Antibody Fv design against a UPF0033 domain-containing protein

The binder covers a mostly helical surface of a UPF0033 domain-containing protein from Pseudomonadota, along with adjoining loop and strand residues. Nothing here has been made or assayed, so all structures and binding effects are predictions.

Target sequence: MGLFGGKKQTATPATASQVALDDGRSVNVDEWVDCLGDSCPRPQLMTKKALGKAASGQIVGVKIDNPTSYEAVLAMLPELGGTLLGSPKGERGWQVVIRRN

Starting Fv: VH: QVQLQQSGPGLVKPSQTLSLTCGISGDSISNTDYGWNWLRQSPSRGLEWLGRTIRLMGWSNDYAVSMKSRITINPDTSRNQFSLQLNSVTPEDTAVYYCARSGLIKGGIALHNFDVWGRGTLVTVSS VL: QSVLTQPPSASGTPGQRVTISCSGSSSNIKLGPVNWYQQVPGKPPKLLIYYNDKRPSGVSDRFSGSKSGTSASLAISGLQSEDEADYYCEALHVFAVNYVFGGGTKLTVL

Predicted structure:
Amino acid sequence: MGLFGGKKQTATPATASQVALDDGRSVNVDEWVDCLGDSCPRPQLMTKKALGKAASGQIVGVKIDNPTSYEAVLAMLPELGGTLLGSPKGERGWQVVIRRN
Amino acid sequence: QVQLQQSGPGLVKPSQTLSLTCGISGDSISNTDYGWNWLRQSPSRGLEWLGRTIRLMGWSNDYAVSMKSRITINPDTSRNQFSLQLNSVTPEDTAVYYCARSGLIKGGIALHNFDVWGRGTLVTVSS
Amino acid sequence: QSVLTQPPSASGTPGQRVTISCSGSSSNIKLGPVNWYQQVPGKPPKLLIYYNDKRPSGVSDRFSGSKSGTSASLAISGLQSEDEADYYCEALHVFAVNYVFGGGTKLTVL
């Protein structure tokens, strides 16, 4: 019965709509906003728009590769009614994962 | 225990380039938690942010819109310092110049702005 | 003209509470963080409040910050003579990513 006991660990691998956060959590993203290649102010405006449309509890993911825009988006979140869950790296830049309050 | 030491000339002639250097002790300029900034203060204009250099995905710079055409900020990792060059100065550029560290927002925590300052360098632009 | 508007002066007596206002816009104070600095003559500014209402380690809880809409406020309770200084607000213009300052408020302790 040695090593053939099967896989009993419940770790959930990342999927296309799921993002693994750096703290070990996995979350499903309800809406992605693609801001790769954008500079200020487009990432800020698109994030504000997406959070304004999201229902309470929904998860918005924003893809950003411009460091200036990334910081500005993080700075705005409390006033936009969003809670940062994490900013794991994507293929390019950051995947900013935000829960609408 | 982080300290910033400024150096550079206090007198610059009009149309020349103002050059200052800020040395860092107690931290690394490559620390991705922080940005490295230049500011100035004058009686007529008050406190003004001029620009910064940061290392989040490689080195990148941000400059105040009013300064973009004349300003350069360069990190020097081997000396753990960063510089300011301001071209084509006029008497309106006379001010006390400061370097300062700012905390970047990371992991949902605001590490915040201009928490360590140099002592300041008075730069006078006159003929 | 500074982008953020502060009263040029304020005063109080020891033990009192004083507030210093800072007025800005929808592109800075409303949407981005607000910070406050204390500057004693001849010294660089010292961070007092960051991100609207947070205190760095070593700053007395007599200092508090708040904001509402396009305005922010610094409150100093239990006023002491060493609080006599210049006070500056600062905000991030979130769309241009430009840090803007108020003109400063000279606080006198009577």

H: and L: mark the binder's heavy and light chains, each numbered sequentially, and unprefixed residues belong to the target. Each variant is built on and compared with the template, the best design so far.

The variant with H:Arg52Leu and L:Gly32Asn behaves in the model as a severely compromised binder, with no reliable placement on the target. H:Arg52, in CDR-H2, forms a salt bridge with Glu71 that leucine cannot make. L:Gly32 has no stable contact, so the lost charge is the more obvious suspect.

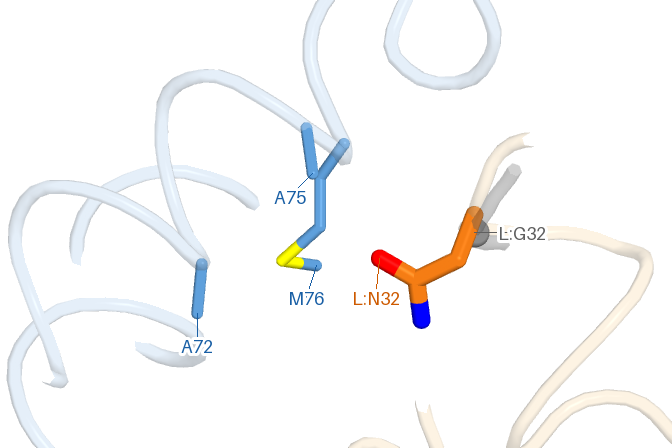
L:Gly32Asn laid onto the template's pose near Ala72, Ala75 and Met76, with the old side chain gray, the new one orange and target residues blue. In every panel, a dashed line is a polar contact in that particular model; a bond that most other predictions lack is treated as absent in the text.

From what the model says, H:Ile54Phe with H:Lys106Arg likely enhances binding, and the pair enters the template. In CDR-H2, the isoleucine only grazes Pro67, whereas phenylalanine rests against it, and H:Leu56 gains Tyr70. Aromatic rings sit well on proline, which may explain the gain, since H:106 in CDR-H3 makes no lasting contact either way.

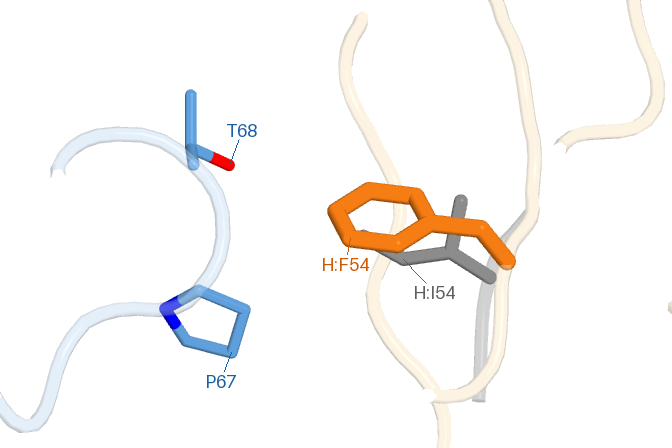
H:Ile54Phe beside Pro67 and Thr68.

With H:Ser60Val, H:Ile105Arg and L:Leu31Phe, the predicted hold on the target loosens sharply. Valine moves against Pro67, and phenylalanine in CDR-L1 trades Lys48 for Met76 and Glu79. Arginine keeps the CDR-H3 contacts with Glu71, Leu74 and Ala75 and reaches Tyr70, which H:Leu56 loses. A charge beside these largely nonpolar side chains may be costly.

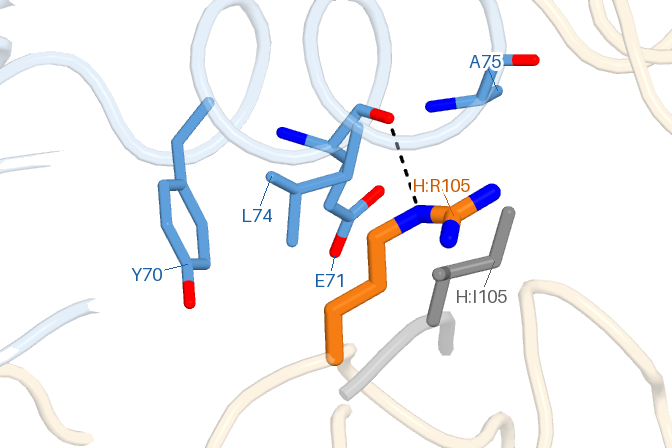
H:Ile105Arg among Tyr70, Glu71, Leu74 and Ala75.

The variant with L:Ala96Ser and L:Tyr99Arg, both in CDR-L3, is predicted to be an improved binder and becomes the template. Neither new residue holds a contact, and the tyrosine only brushes Glu71. H:Ala110 now meets Glu71, while L:Lys67 leaves Glu79. Any benefit seems indirect, perhaps from positive charge near Glu71.

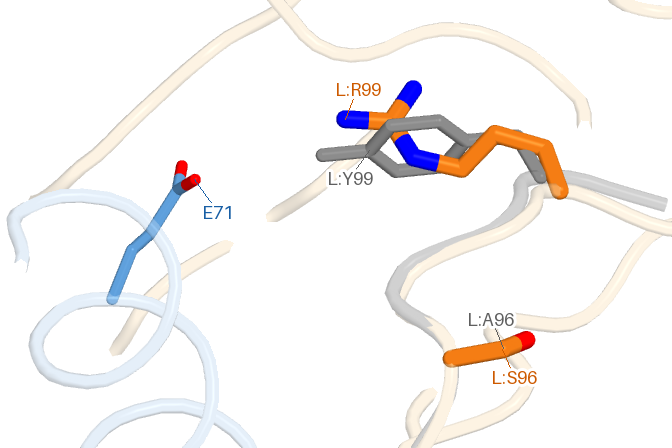
L:Tyr99Arg and L:Ala96Ser, with Glu71.

The model suggests that H:Leu56Ile, L:Tyr51Ala and L:Val94Met together diminish binding. Isoleucine keeps Trp94 but loses Pro67 and Tyr70. Alanine in CDR-L2 gives up contact with Pro78 and a hydrogen bond to the Ala75 backbone. Methionine adds Ala72 and Ala75, apparently too little to compensate.

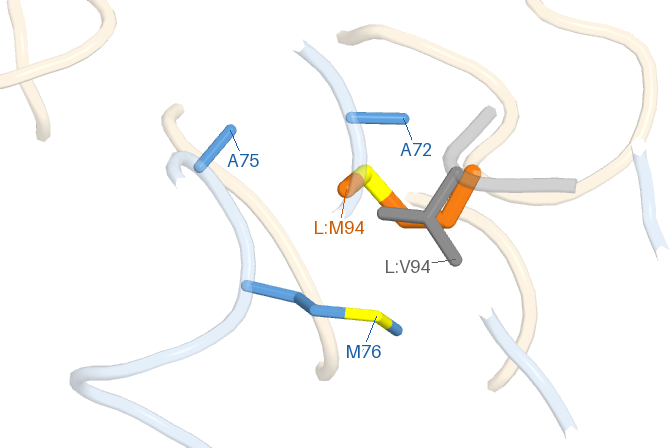
L:Val94Met beside Ala72, Ala75 and Met76.

With H:Arg52Tyr and L:Leu31Ile, the modelled hold weakens greatly, and no dependable pose emerges. The leucine lies against Lys48 in the template, but the stronger clue is that another neutral residue at H:52 removes the Glu71 salt bridge.

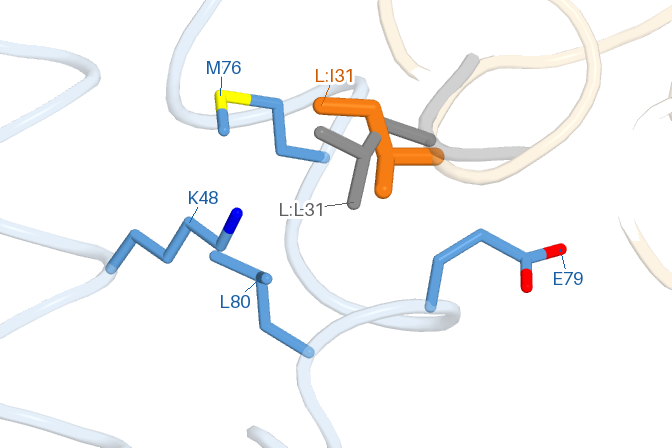
L:Leu31Ile near Lys48, Met76, Glu79 and Leu80.

The variant with L:His93Asp, L:Val97Thr and L:Asn98Asp computes as an improved binder, and all three mutations are carried forward. Threonine, shaped like valine but more polar, keeps the contact with Thr68. The other two CDR-L3 positions stay off the target, so the contacts do not explain the gain.

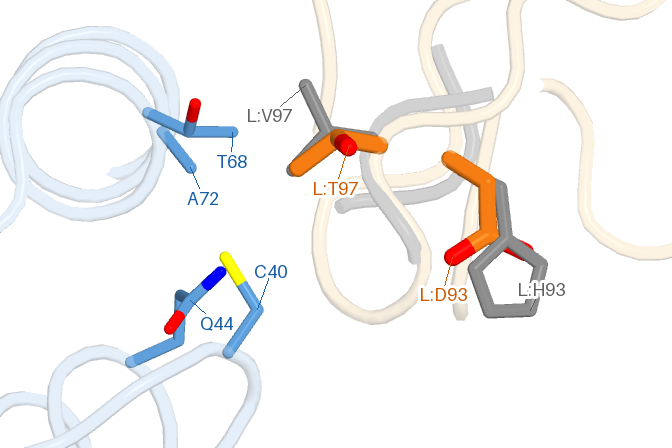
L:Val97Thr and L:His93Asp, with Cys40, Gln44, Thr68 and Ala72.

According to the model, H:Arg52Lys with L:Arg99Lys likely has little effect on binding, and the template stays. Lysine preserves the Glu71 salt bridge, suggesting that charge is what matters at H:52. L:99 loses a faint touch on Glu71, and contacts around Pro67 and Thr68 reshuffle.

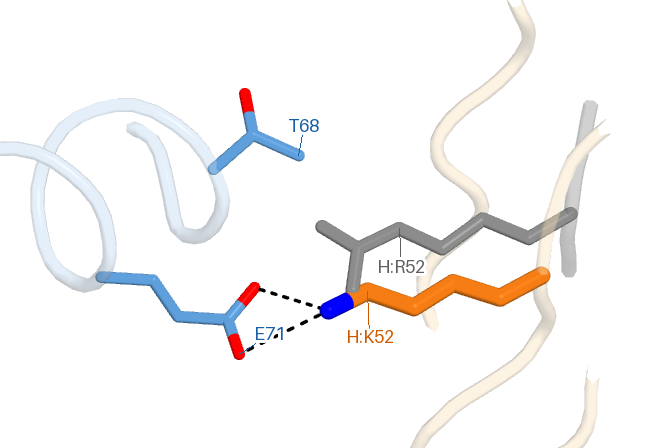
H:Arg52Lys beside Thr68 and Glu71.

With L:Thr97Asp and L:Arg99Lys, the predicted hold loosens markedly. Aspartate still meets Thr68 but brings a negative charge close to Glu71. Because the same lysine is tolerated in the previous variant, repulsion is the likely cause.

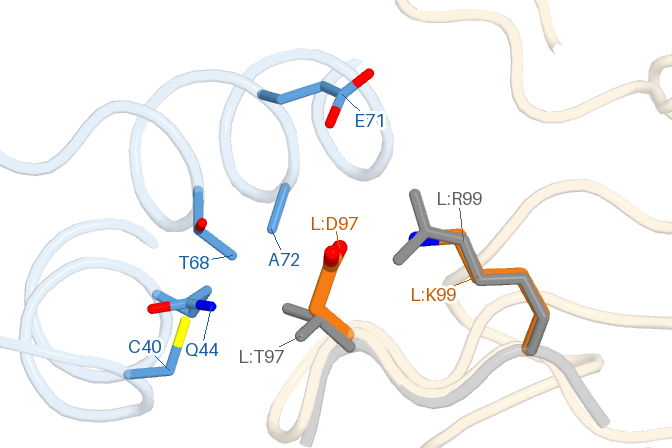
L:Thr97Asp and L:Arg99Lys, with Cys40, Gln44, Thr68, Glu71 and Ala72.

The variant with H:Leu104Ile, H:Ala110Leu and L:Leu31Ile is modelled as a compromised binder. H:104 skims Glu71 either way. Alanine at H:110, in CDR-H3, nestles against Glu71, Leu74 and Ala75, and leucine loses all three, perhaps for lack of room. L:31, which in this template rests on Glu79, shifts to Met76 and Leu80.

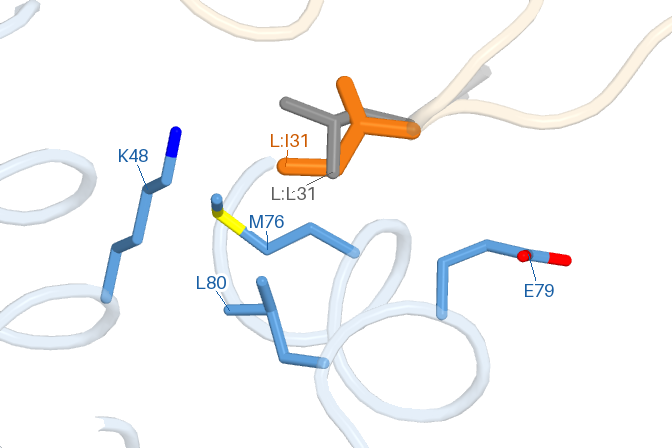
L:Leu31Ile among Lys48, Met76, Glu79 and Leu80.

From what the model says, H:Leu104Val with L:Leu31Arg likely diminishes binding a great deal. Valine, like leucine, hardly reaches Glu71. Arginine keeps the Glu79 contact but places a positive charge near Lys48, a plausible penalty.

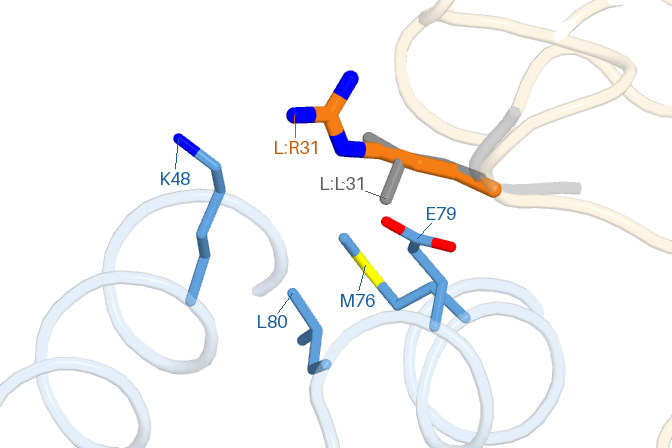
L:Leu31Arg among Lys48, Met76, Glu79 and Leu80.

With H:Phe54Asp, H:Leu56Phe and L:Leu31Val, the computed hold weakens drastically, leaving no trustworthy pose. Aspartate replaces the ring on Pro67 with a charge, phenylalanine may crowd the leucine's site at Pro67, Tyr70 and Trp94, and valine shortens the side chain touching Glu79. Their effects cannot be separated.

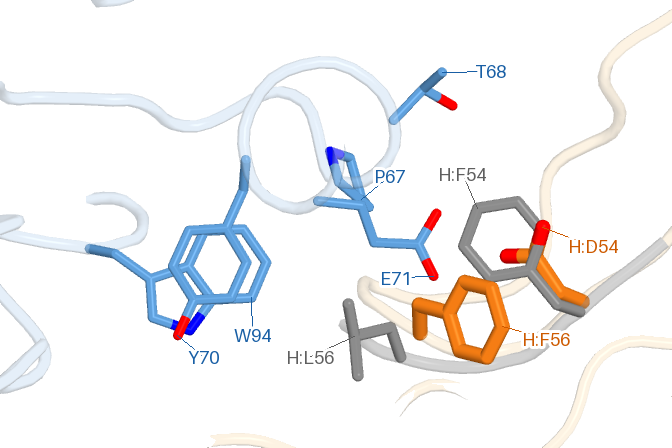
H:Leu56Phe and H:Phe54Asp laid onto the template's pose by Pro67, Thr68, Tyr70, Glu71 and Trp94.

The variant with L:Lys30Arg, L:Leu31Glu and L:Val94Met is predicted to be a much poorer binder. Glutamate gains a salt bridge to Lys48, but L:30 loses its own with Glu79 and ends up near the like-charged Lys48. Methionine retains Met76 and the backbone hydrogen bond to Gln44. One new ion pair apparently cannot offset the CDR-L1 disruption and lost contacts elsewhere, including L:Phe95 with Gln44.

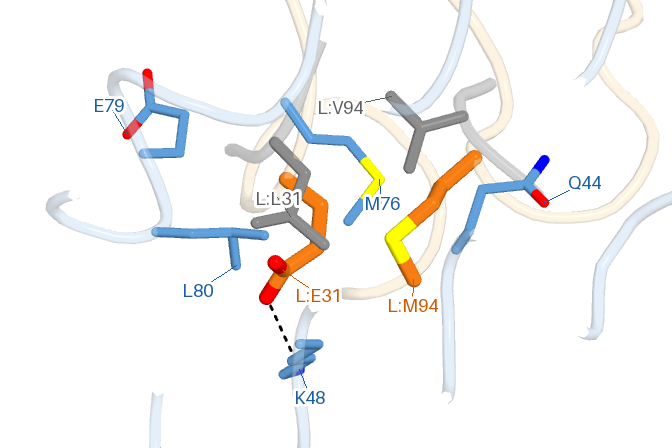
L:Leu31Glu and L:Val94Met, with Gln44, Lys48, Met76, Glu79 and Leu80.

The model indicates that H:Ser60Thr, H:Ala110Ser and L:Phe95Tyr leave binding about the same, so the template is kept. Threonine stays marginal by Pro67 and Thr68. Serine retains the alanine's contacts and adds a hydrogen bond to the Glu71 backbone. Tyrosine in CDR-L3 keeps Pro41, Gln44 and Leu45 but loses Met76. Small gains and losses may cancel.

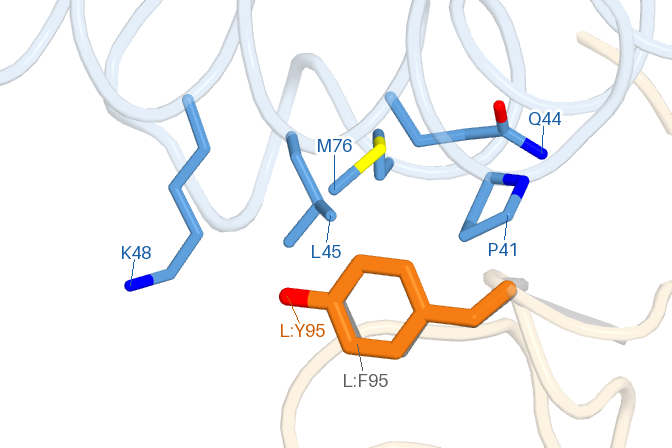
L:Phe95Tyr among Pro41, Gln44, Leu45, Lys48 and Met76.

With L:Pro33Arg and L:Val94Pro, the predicted hold loosens substantially. Arginine keeps Ala75 and adds hydrogen bonds to the Leu74 and Ala75 backbone, while the new proline keeps Gln44 and Met76. H:Ala110 loses Glu71, but the contacts hardly account for the drop. Removing one proline and adding another may strain the loops.

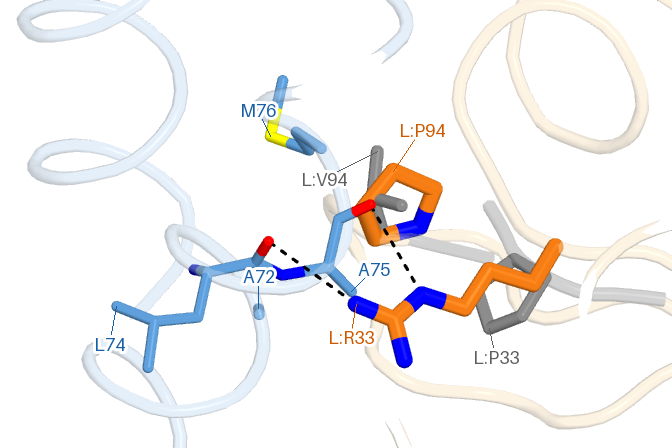
L:Val94Pro and L:Pro33Arg, with Ala72, Leu74, Ala75 and Met76.

The variant with H:Ile105Trp and L:Phe95Asp models as a badly compromised binder that cannot be placed with confidence. Tryptophan may be too bulky for the isoleucine's site on Tyr70, Glu71 and Leu74. Aspartate swaps a ring for a charge on the largely nonpolar patch of Pro41, Gln44, Leu45 and Met76.

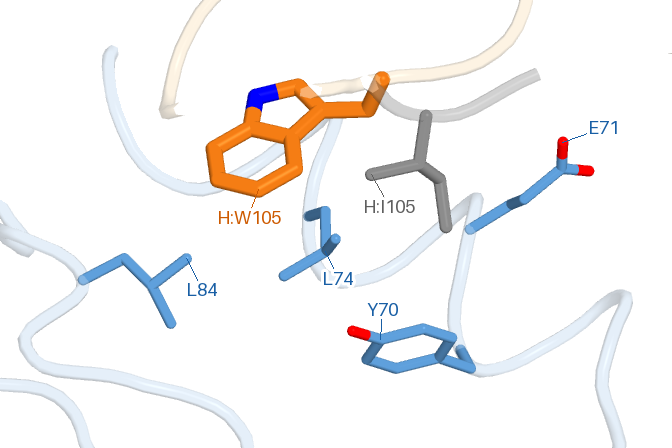
H:Ile105Trp laid onto the template's pose by Tyr70, Glu71, Leu74 and Leu84.

By the model's account, H:Thr32Glu, H:Gly108Glu and L:Arg99Gln likely diminish binding severely. H:32, in CDR-H1, stays off the target, H:108 drifts from the edge of Leu74 and Leu84 toward Gly37, and L:99 leaves Glu71. The pose shifts, separating H:Leu56 from Tyr70 and H:Met57 from Gly93 and Trp94. All three mutations make the binder more negative, which may sit poorly near Glu71.

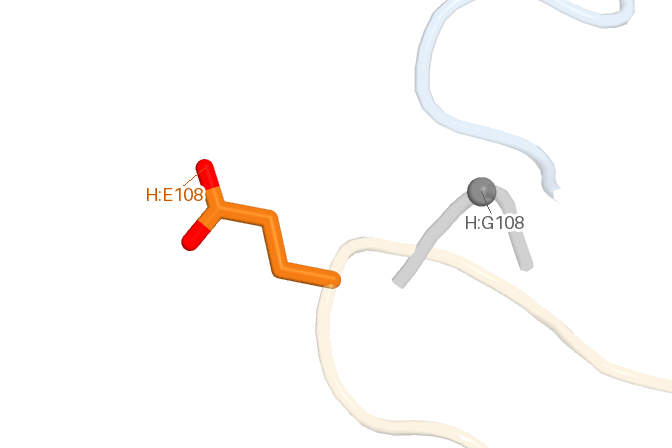
H:Gly108Glu, with the old binder laid onto the new pose and no target residue close enough to draw.

With H:Met57Phe, H:Ile105Thr and H:Gly108His, the expected hold loosens. Phenylalanine keeps Lys89 and Trp94 but loses Gly93, and threonine only skims Tyr70, Glu71 and Leu74. Histidine gains Leu84, seemingly not enough to replace that packing.

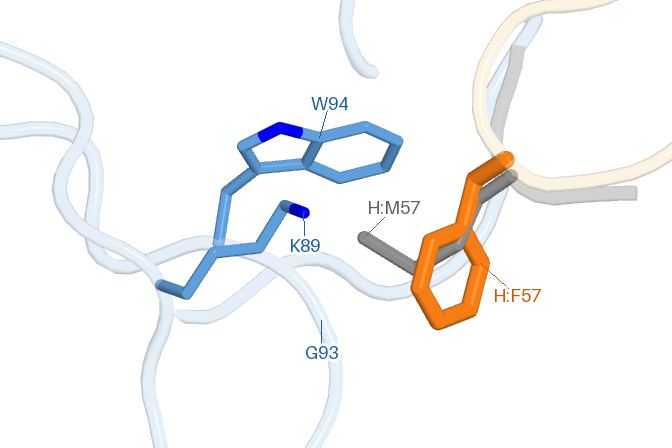
H:Met57Phe beside Lys89, Gly93 and Trp94.

The best design carries H:Ile54Phe, H:Lys106Arg, L:His93Asp, L:Ala96Ser, L:Val97Thr, L:Asn98Asp and L:Tyr99Arg. It is predicted to bind far better than the start, with a confidently modelled interface.

Final Fv: VH: QVQLQQSGPGLVKPSQTLSLTCGISGDSISNTDYGWNWLRQSPSRGLEWLGRTFRLMGWSNDYAVSMKSRITINPDTSRNQFSLQLNSVTPEDTAVYYCARSGLIRGGIALHNFDVWGRGTLVTVSS VL: QSVLTQPPSASGTPGQRVTISCSGSSSNIKLGPVNWYQQVPGKPPKLLIYYNDKRPSGVSDRFSGSKSGTSASLAISGLQSEDEADYYCEALDVFSTDRVFGGGTKLTVL

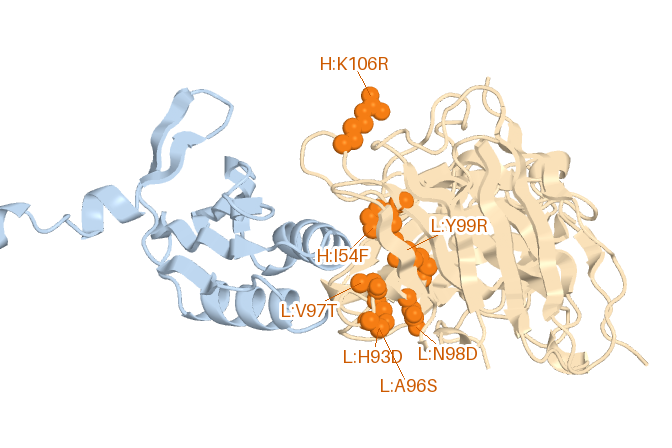
The final complex, with the target pale blue, the binder pale orange and side chains that differ from the start as orange spheres.

The predictions favor a positive charge, arginine or lysine, at H:52 to pair with Glu71. Around it they favor close, mostly nonpolar packing: phenylalanine at H:54 on Pro67, leucine and methionine at H:56 and H:57 by Trp94, isoleucine at H:105 on Tyr70 and Leu74, and a small residue at H:110. On the light chain, they favor lysine at L:30 for Glu79, leucine at L:31, proline at L:33 on Ala75, valine at L:94 on Met76, an aromatic ring at L:95 over Pro41 and Leu45, and a neutral residue at L:97 on Thr68.

The predictions disfavor negative charge close to Glu71, positive charge close to Lys48, and bulk or charge at the snug nonpolar sites. Since every variant combines mutations, these preferences for individual positions remain inferences.